The target was the arsenical resistance operon trans-acting repressor ArsD, from Bacillaceae.

Target sequence: MKNKVEIFDPALCCPTGVCGTDVNPELTKIARLVSVLSGMGYDVKRYNLAQEAMHFSTNPDVIKLMDTEGVESLPAVVVDGELVFSGRYPTITEFAQWFEMEDSELREKMKTPKKTLNML

Starting antibody Fv, with heavy chain (HC) and light chain (LC) each numbered sequentially: VH: EVQLQQSGAELVKAGASVKLSCPASGLTSDVNVLHWVKQRPEQGLEWIGRINLDTRKSKFDPKFQGKATITADTSSNTAYLQLSSLTSEDTAVYYCARDGHMALDYWGQGTTLTVSS VL: DIQMTQSSSSFSVSLGDRVTITCKATEDIYMLVAWYQQKPGSAPRLLISGFKPRQTGVPSRFSGSGSGKDYTLSITSLQTEDVATYYCQQSYRLPWTFGGGTKLEIK

Every structure and effect described here was computed by structure prediction, and none was measured.

## Variant 1: HC 100 and LC 91

G to N at HC position 100, with S to F at LC position 91, was predicted to impair binding severely, so the starting design remained the current lead. These small residues, in CDR-H3 and CDR-L3, had only grazed target D67 and V71, respectively. Larger side chains may have lacked room, but the variant could not be placed reliably enough to tell.

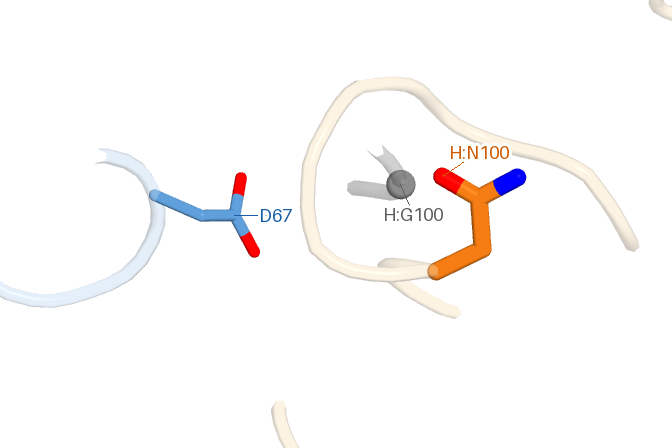
G to N at HC 100 near target D67, with the old side chain gray, the new one orange and target residues blue. Each close-up shows one of several predicted models, with close polar atoms joined by dashes; the description keeps to bonds found in a majority of the models.

## Variant 2: HC 52 and LC 92

The modelled interface deteriorated sharply with N to H at HC position 52 and Y to F at LC position 92. HC N52 in CDR-H2 had lightly brushed target T68, while LC Y92 in CDR-L3 had rested against target A11 and V71. One substitution added a ring and the other removed a hydroxyl; without a dependable model, neither could be singled out.

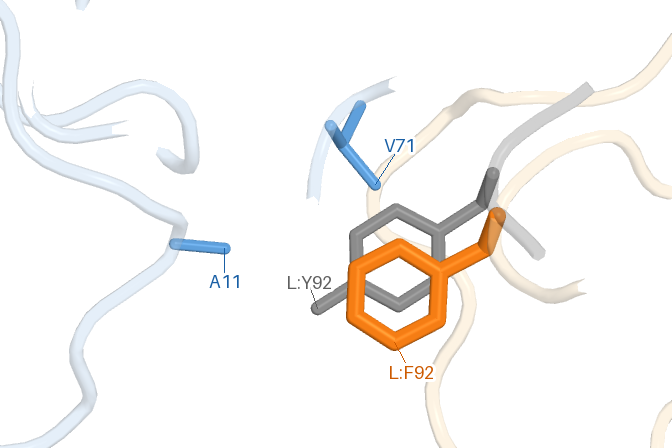
Y to F at LC 92, with target A11 and V71.

## Variant 3: HC 33 and LC 30

Combining V to Y at HC position 33 with Y to V at LC position 30 gave a large predicted loss. HC V33 in CDR-H1 had met target T68, and LC Y30 in CDR-L1 had covered target loop residues A11 and A50. The new pose was uncertain, though tyrosine could have crowded the first site and valine fallen short at the second.

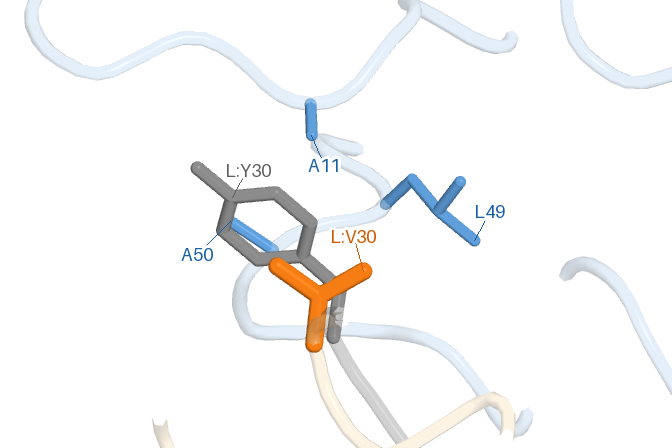
Y to V at LC 30, overlaid on the earlier pose, with target A11, L49 and A50.

## Variant 4: HC 50 and LC 30

R to P at HC position 50 and Y to F at LC position 30 were together predicted to be strongly deleterious. HC R50 in CDR-H2 had skirted target D67 through G70. Proline cannot donate hydrogen bonds and constrains the backbone, whereas phenylalanine kept the ring that had faced target A11 and A50. No reliable complex showed which mattered.

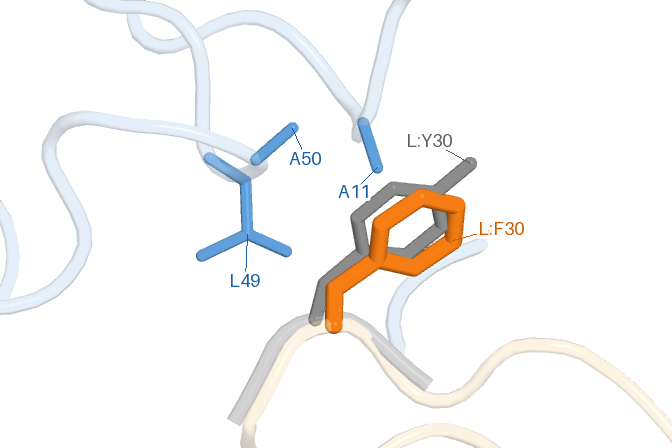
Y to F at LC 30, with target A11, L49 and A50.

## Variant 5: LC 32 and LC 92

Substituting L to Y at LC position 32 and Y to F at LC position 92 was predicted to diminish binding greatly. LC L32 in CDR-L1 had just reached target L49 and V71, and LC Y92 had shared V71. Tyrosine's hydroxyl might have suited those nonpolar neighbours poorly, but the pose was unresolved, and the LC 92 substitution had already accompanied one predicted loss.

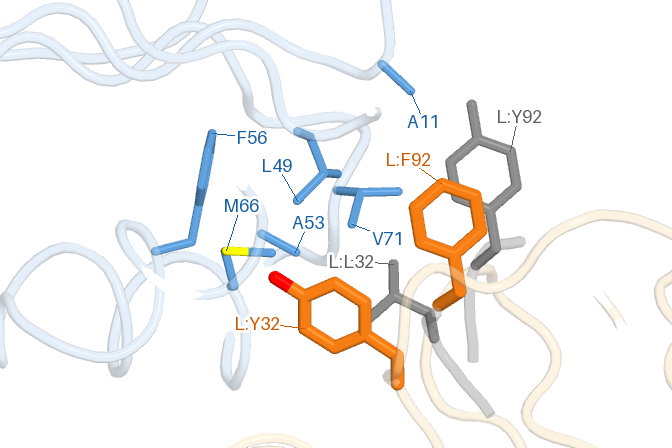
L to Y at LC 32 and Y to F at LC 92, with target residues including A11, L49, M66 and V71.

## Variant 6: HC 100 and LC 51

A large predicted loss followed G to A at HC position 100 and F to V at LC position 51. LC F51 in CDR-L2 had spanned the target's helical residues A53, S57, I63 and M66, a surface valine could hardly cover. Even a methyl group might also have disturbed CDR-H3 beside target D67. The model was too uncertain to confirm either idea.

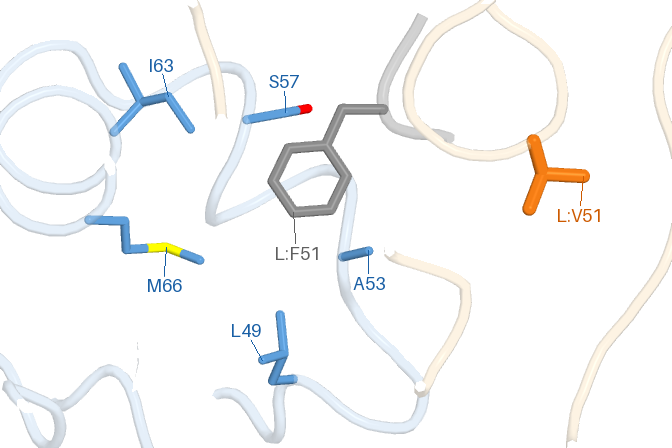
F to V at LC 51, overlaid on the earlier pose, with target L49, A53, S57, I63 and M66.

## Variant 7: HC 30 and LC 92

With D to A at HC position 30 and Y to K at LC position 92, the modelled interface deteriorated markedly. HC D30 in CDR-H1 had lain against target K64, so alanine removed a complementary charge. Lysine introduced a charge where a ring had met nonpolar target A11 and V71. Both were plausible costs, although no trustworthy pose emerged.

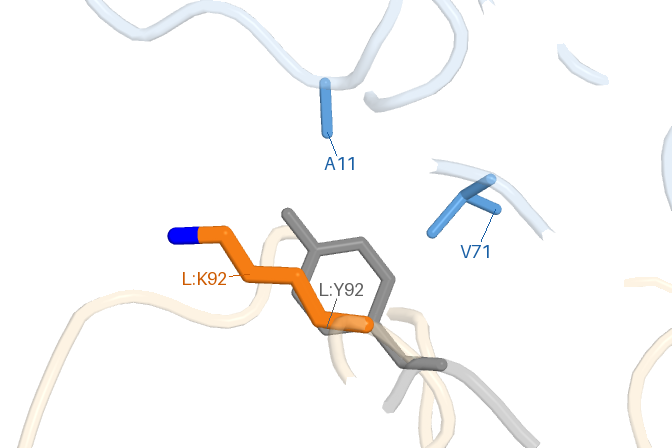
Y to K at LC 92, with target A11 and V71.

## Variant 8: HC 100 and LC 30

G to K at HC position 100, paired with Y to F at LC position 30, was predicted to impair binding heavily. Lysine might in principle have paired with nearby target D67, but no credible arrangement was found. Asparagine, alanine and lysine at HC 100 had now all accompanied predicted losses, suggesting a need for glycine's size or flexibility, though each came with another substitution.

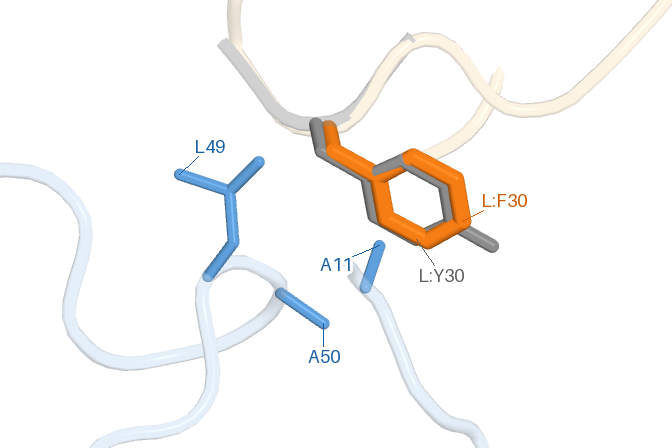
Y to F at LC 30, beside target A11, L49 and A50.

## Variant 9: HC 99 and LC 32

The pair D to G at HC position 99 and L to R at LC position 32 was predicted to be deleterious, though less so than the preceding variants. HC D99 in CDR-H3 had pressed against target D67, bringing like charges together. Glycine removed that charge but also the contact, while arginine put a charge near hydrophobic target L49 and V71. The resulting pose was uncertain.

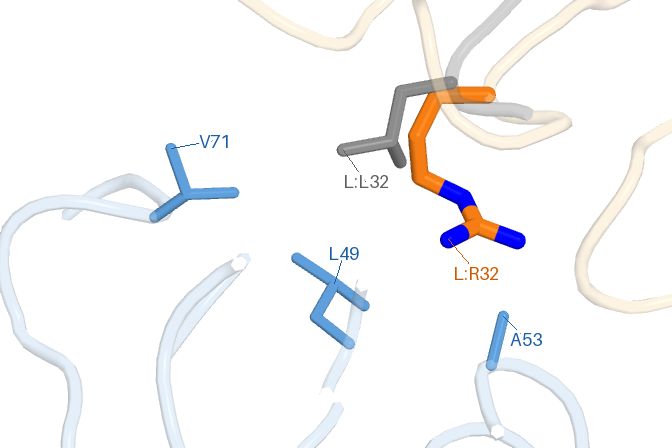
L to R at LC 32, with target L49, A53 and V71.

## Variant 10: HC 102 and LC 32

M to I at HC position 102 with L to F at LC position 32 was predicted to diminish binding sharply. HC M102 in CDR-H3 had nestled against target M66 and D67, hydrogen-bonding to D67 through its backbone. Branched isoleucine may have upset that fit. With no reliable structure, the effect of a ring near target L49 and V71 remained unknown.

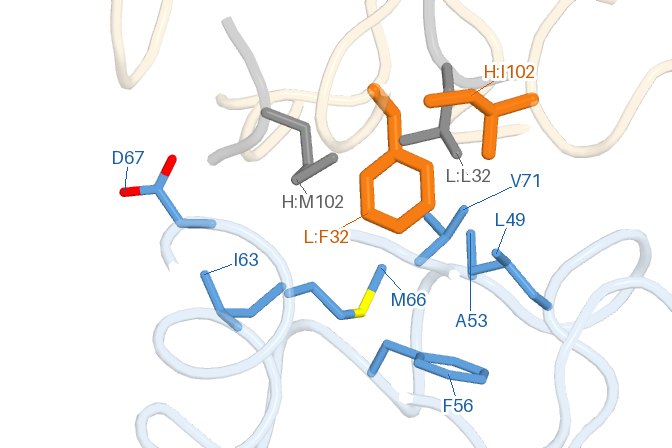
M to I at HC 102 and L to F at LC 32, with target residues including L49, M66, D67 and V71.

## Variant 11: LC 51 and LC 94

F to Y at LC position 51 and L to F at LC position 94 produced a predicted loss, milder than most so far. Tyrosine retained the ring that had covered target I63 and M66 but added a hydroxyl, possibly costly to bury. LC L94 in CDR-L3 had only skimmed target E72. The variant had no well-defined placement, and the starting design was still the current lead.

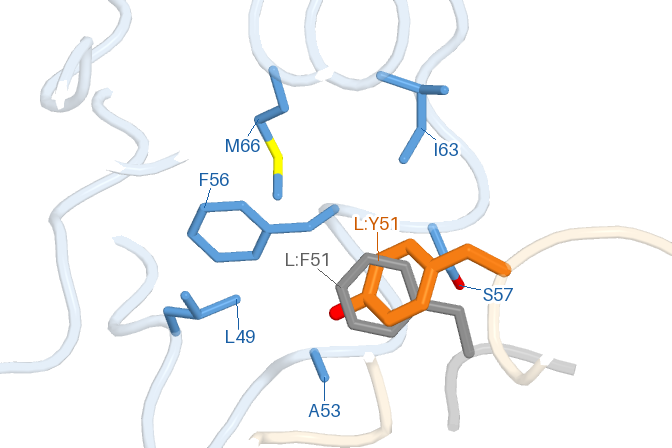
F to Y at LC 51, with target residues including A53, S57, I63 and M66.

## Variant 12: HC 56 and LC 54

R to G at HC position 56 and R to L at LC position 54 were predicted to improve binding, and this variant became the current lead. Neither position, in CDR-H2 and CDR-L2 respectively, contacted the target consistently before or after, and HC K59 lost its hydrogen bond to the backbone of target E69. The contacts at these positions did not explain the result; altered loop shape or reduced positive charge might have contributed.

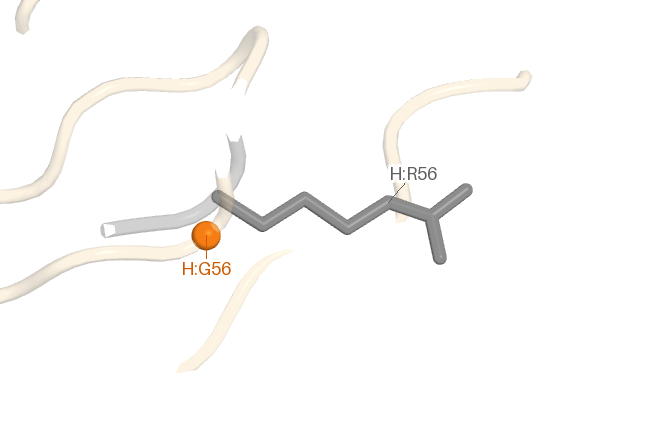
R to G at HC 56, with no target residue near enough to be drawn.

## Variant 13: LC 31 and LC 32

Against the new lead, M to G at LC position 31 and L to F at LC position 32 gave a large predicted loss. LC M31 had made no lasting target contact, while LC L32 had grazed target L49 and V71. Glycine could have loosened CDR-L1, but the complex was too poorly defined to separate the substitutions.

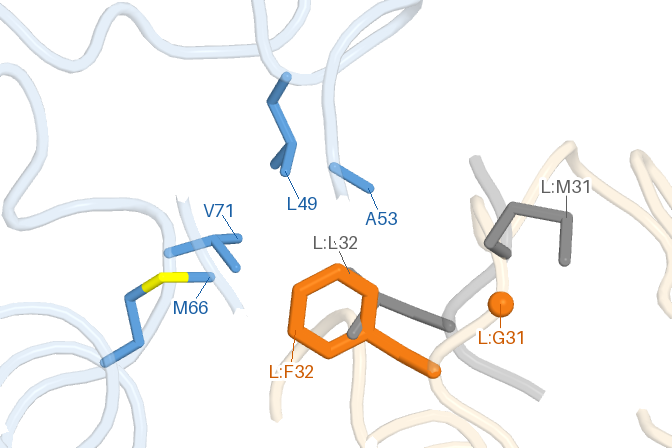
M to G at LC 31 and L to F at LC 32, with target L49, A53, M66 and V71.

## Variant 14: HC 50 and LC 51

The modelled interface deteriorated badly after R to F at HC position 50 and F to N at LC position 51. In the current lead, HC R50 hydrogen-bonded to the backbone of target D67 and T68, which a phenyl ring cannot do. LC F51 covered target A53, F56, S57, I63 and M66, a largely nonpolar patch ill suited to asparagine. Either change could explain why no convincing pose remained.

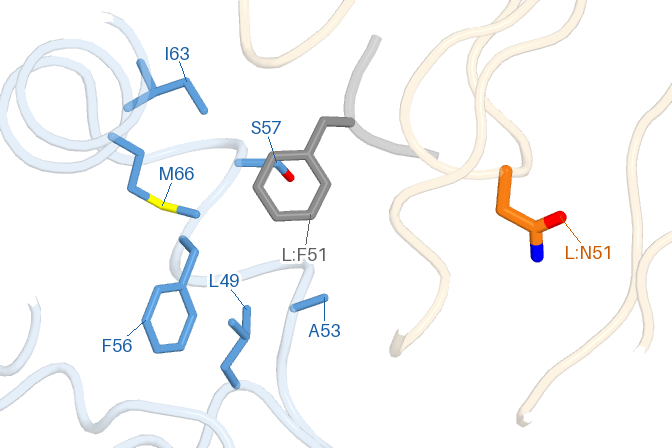
F to N at LC 51, overlaid on the earlier pose, with target residues including F56, I63 and M66.

## Variant 15: HC 31 and LC 92

V to I at HC position 31, together with Y to V at LC position 92, was predicted to be highly deleterious. HC V31 in CDR-H1 had sat against target K64 and D67, and LC Y92 against target V71. Isoleucine may have been too large, or valine a poor stand-in for tyrosine; the uncertain model left this open.

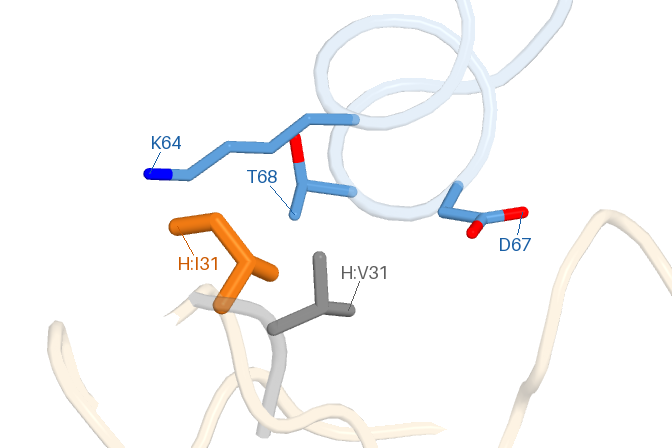
V to I at HC 31, with target K64, D67 and T68.

## Variant 16: HC 99 and LC 32

D to N at HC position 99 with L to F at LC position 32 was predicted to boost binding greatly, making this variant the current lead. HC N99 kept the contact with target D67 but replaced like-charge repulsion with a hydrogen bond. LC F32 settled against target L49, M66 and V71, where leucine had only brushed L49 and V71. Elsewhere, HC D30 gained a salt bridge with target K64, while HC V33 lost contact with target T68 and LC F51 with target A53.

Both substitutions made chemical sense, but neither was isolated. LC F32 had accompanied large predicted losses in variants 10 and 13, so its effect may have depended on HC N99 or been masked by its earlier partners.

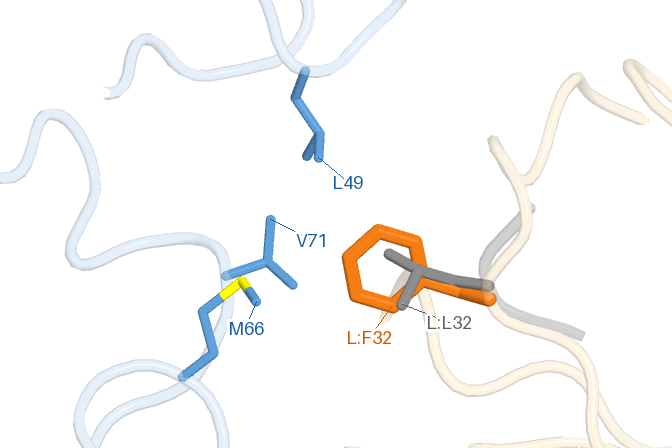
L to F at LC 32, with target L49, M66 and V71.

## Variant 17: HC 99 and LC 32

N to D at HC position 99 and F to W at LC position 32 were predicted to impair binding severely, leaving the current lead unchanged. Aspartate restored a negative charge where asparagine had hydrogen-bonded to target D67. Tryptophan may have overfilled the space by target L49, M66 and V71, though no reliable pose was available to show it.

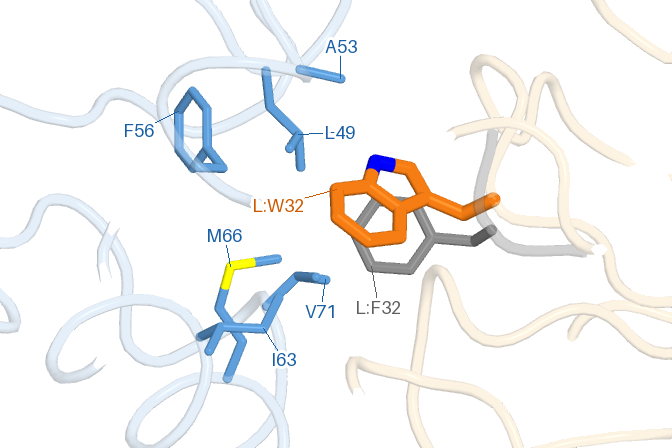
F to W at LC 32, with target residues including L49, M66 and V71.

## What the target wants from a binder

Variant 16 was the best design overall, a large predicted gain over the start, with a moderately confident interface. It carried R to G at HC 56, D to N at HC 99, L to F at LC 32 and R to L at LC 54.

Final sequence: VH: EVQLQQSGAELVKAGASVKLSCPASGLTSDVNVLHWVKQRPEQGLEWIGRINLDTGKSKFDPKFQGKATITADTSSNTAYLQLSSLTSEDTAVYYCARNGHMALDYWGQGTTLTVSS VL: DIQMTQSSSSFSVSLGDRVTITCKATEDIYMFVAWYQQKPGSAPRLLISGFKPLQTGVPSRFSGSGSGKDYTLSITSLQTEDVATYYCQQSYRLPWTFGGGTKLEIK

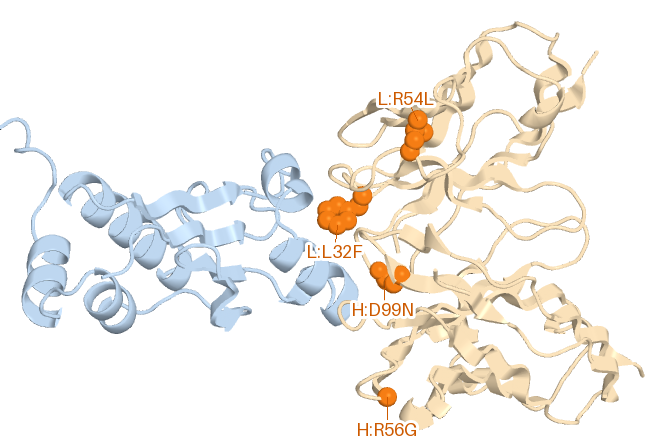
The final complex, with the target pale blue, the binder pale orange and side chains differing from the start as orange spheres.

The predictions favored polar recognition centred on target D67. HC N99 offered it a neutral hydrogen-bonding side chain, HC H101 and M102 bonded to it through their backbones while contacting target I63 and M66 respectively, and HC R50 engaged the backbone of target D67 and T68. Nearby, target K64 suited acidic HC D30 and compact HC V31.

They also favored aromatic cover over the adjoining nonpolar surface: LC F32 on target L49, M66 and V71, LC F51 on target S57, I63 and M66, LC Y30 on target A11 and A50, and LC Y92 on target V71.

The predictions disfavored an acid facing target D67, replacement of HC G100, R50 or M102, and smaller or charged residues at the LC aromatic sites. Even exchanges between aromatic residues accompanied predicted losses. Because every substitution was tested in a pair, these preferences remained inferences rather than rules for single residues.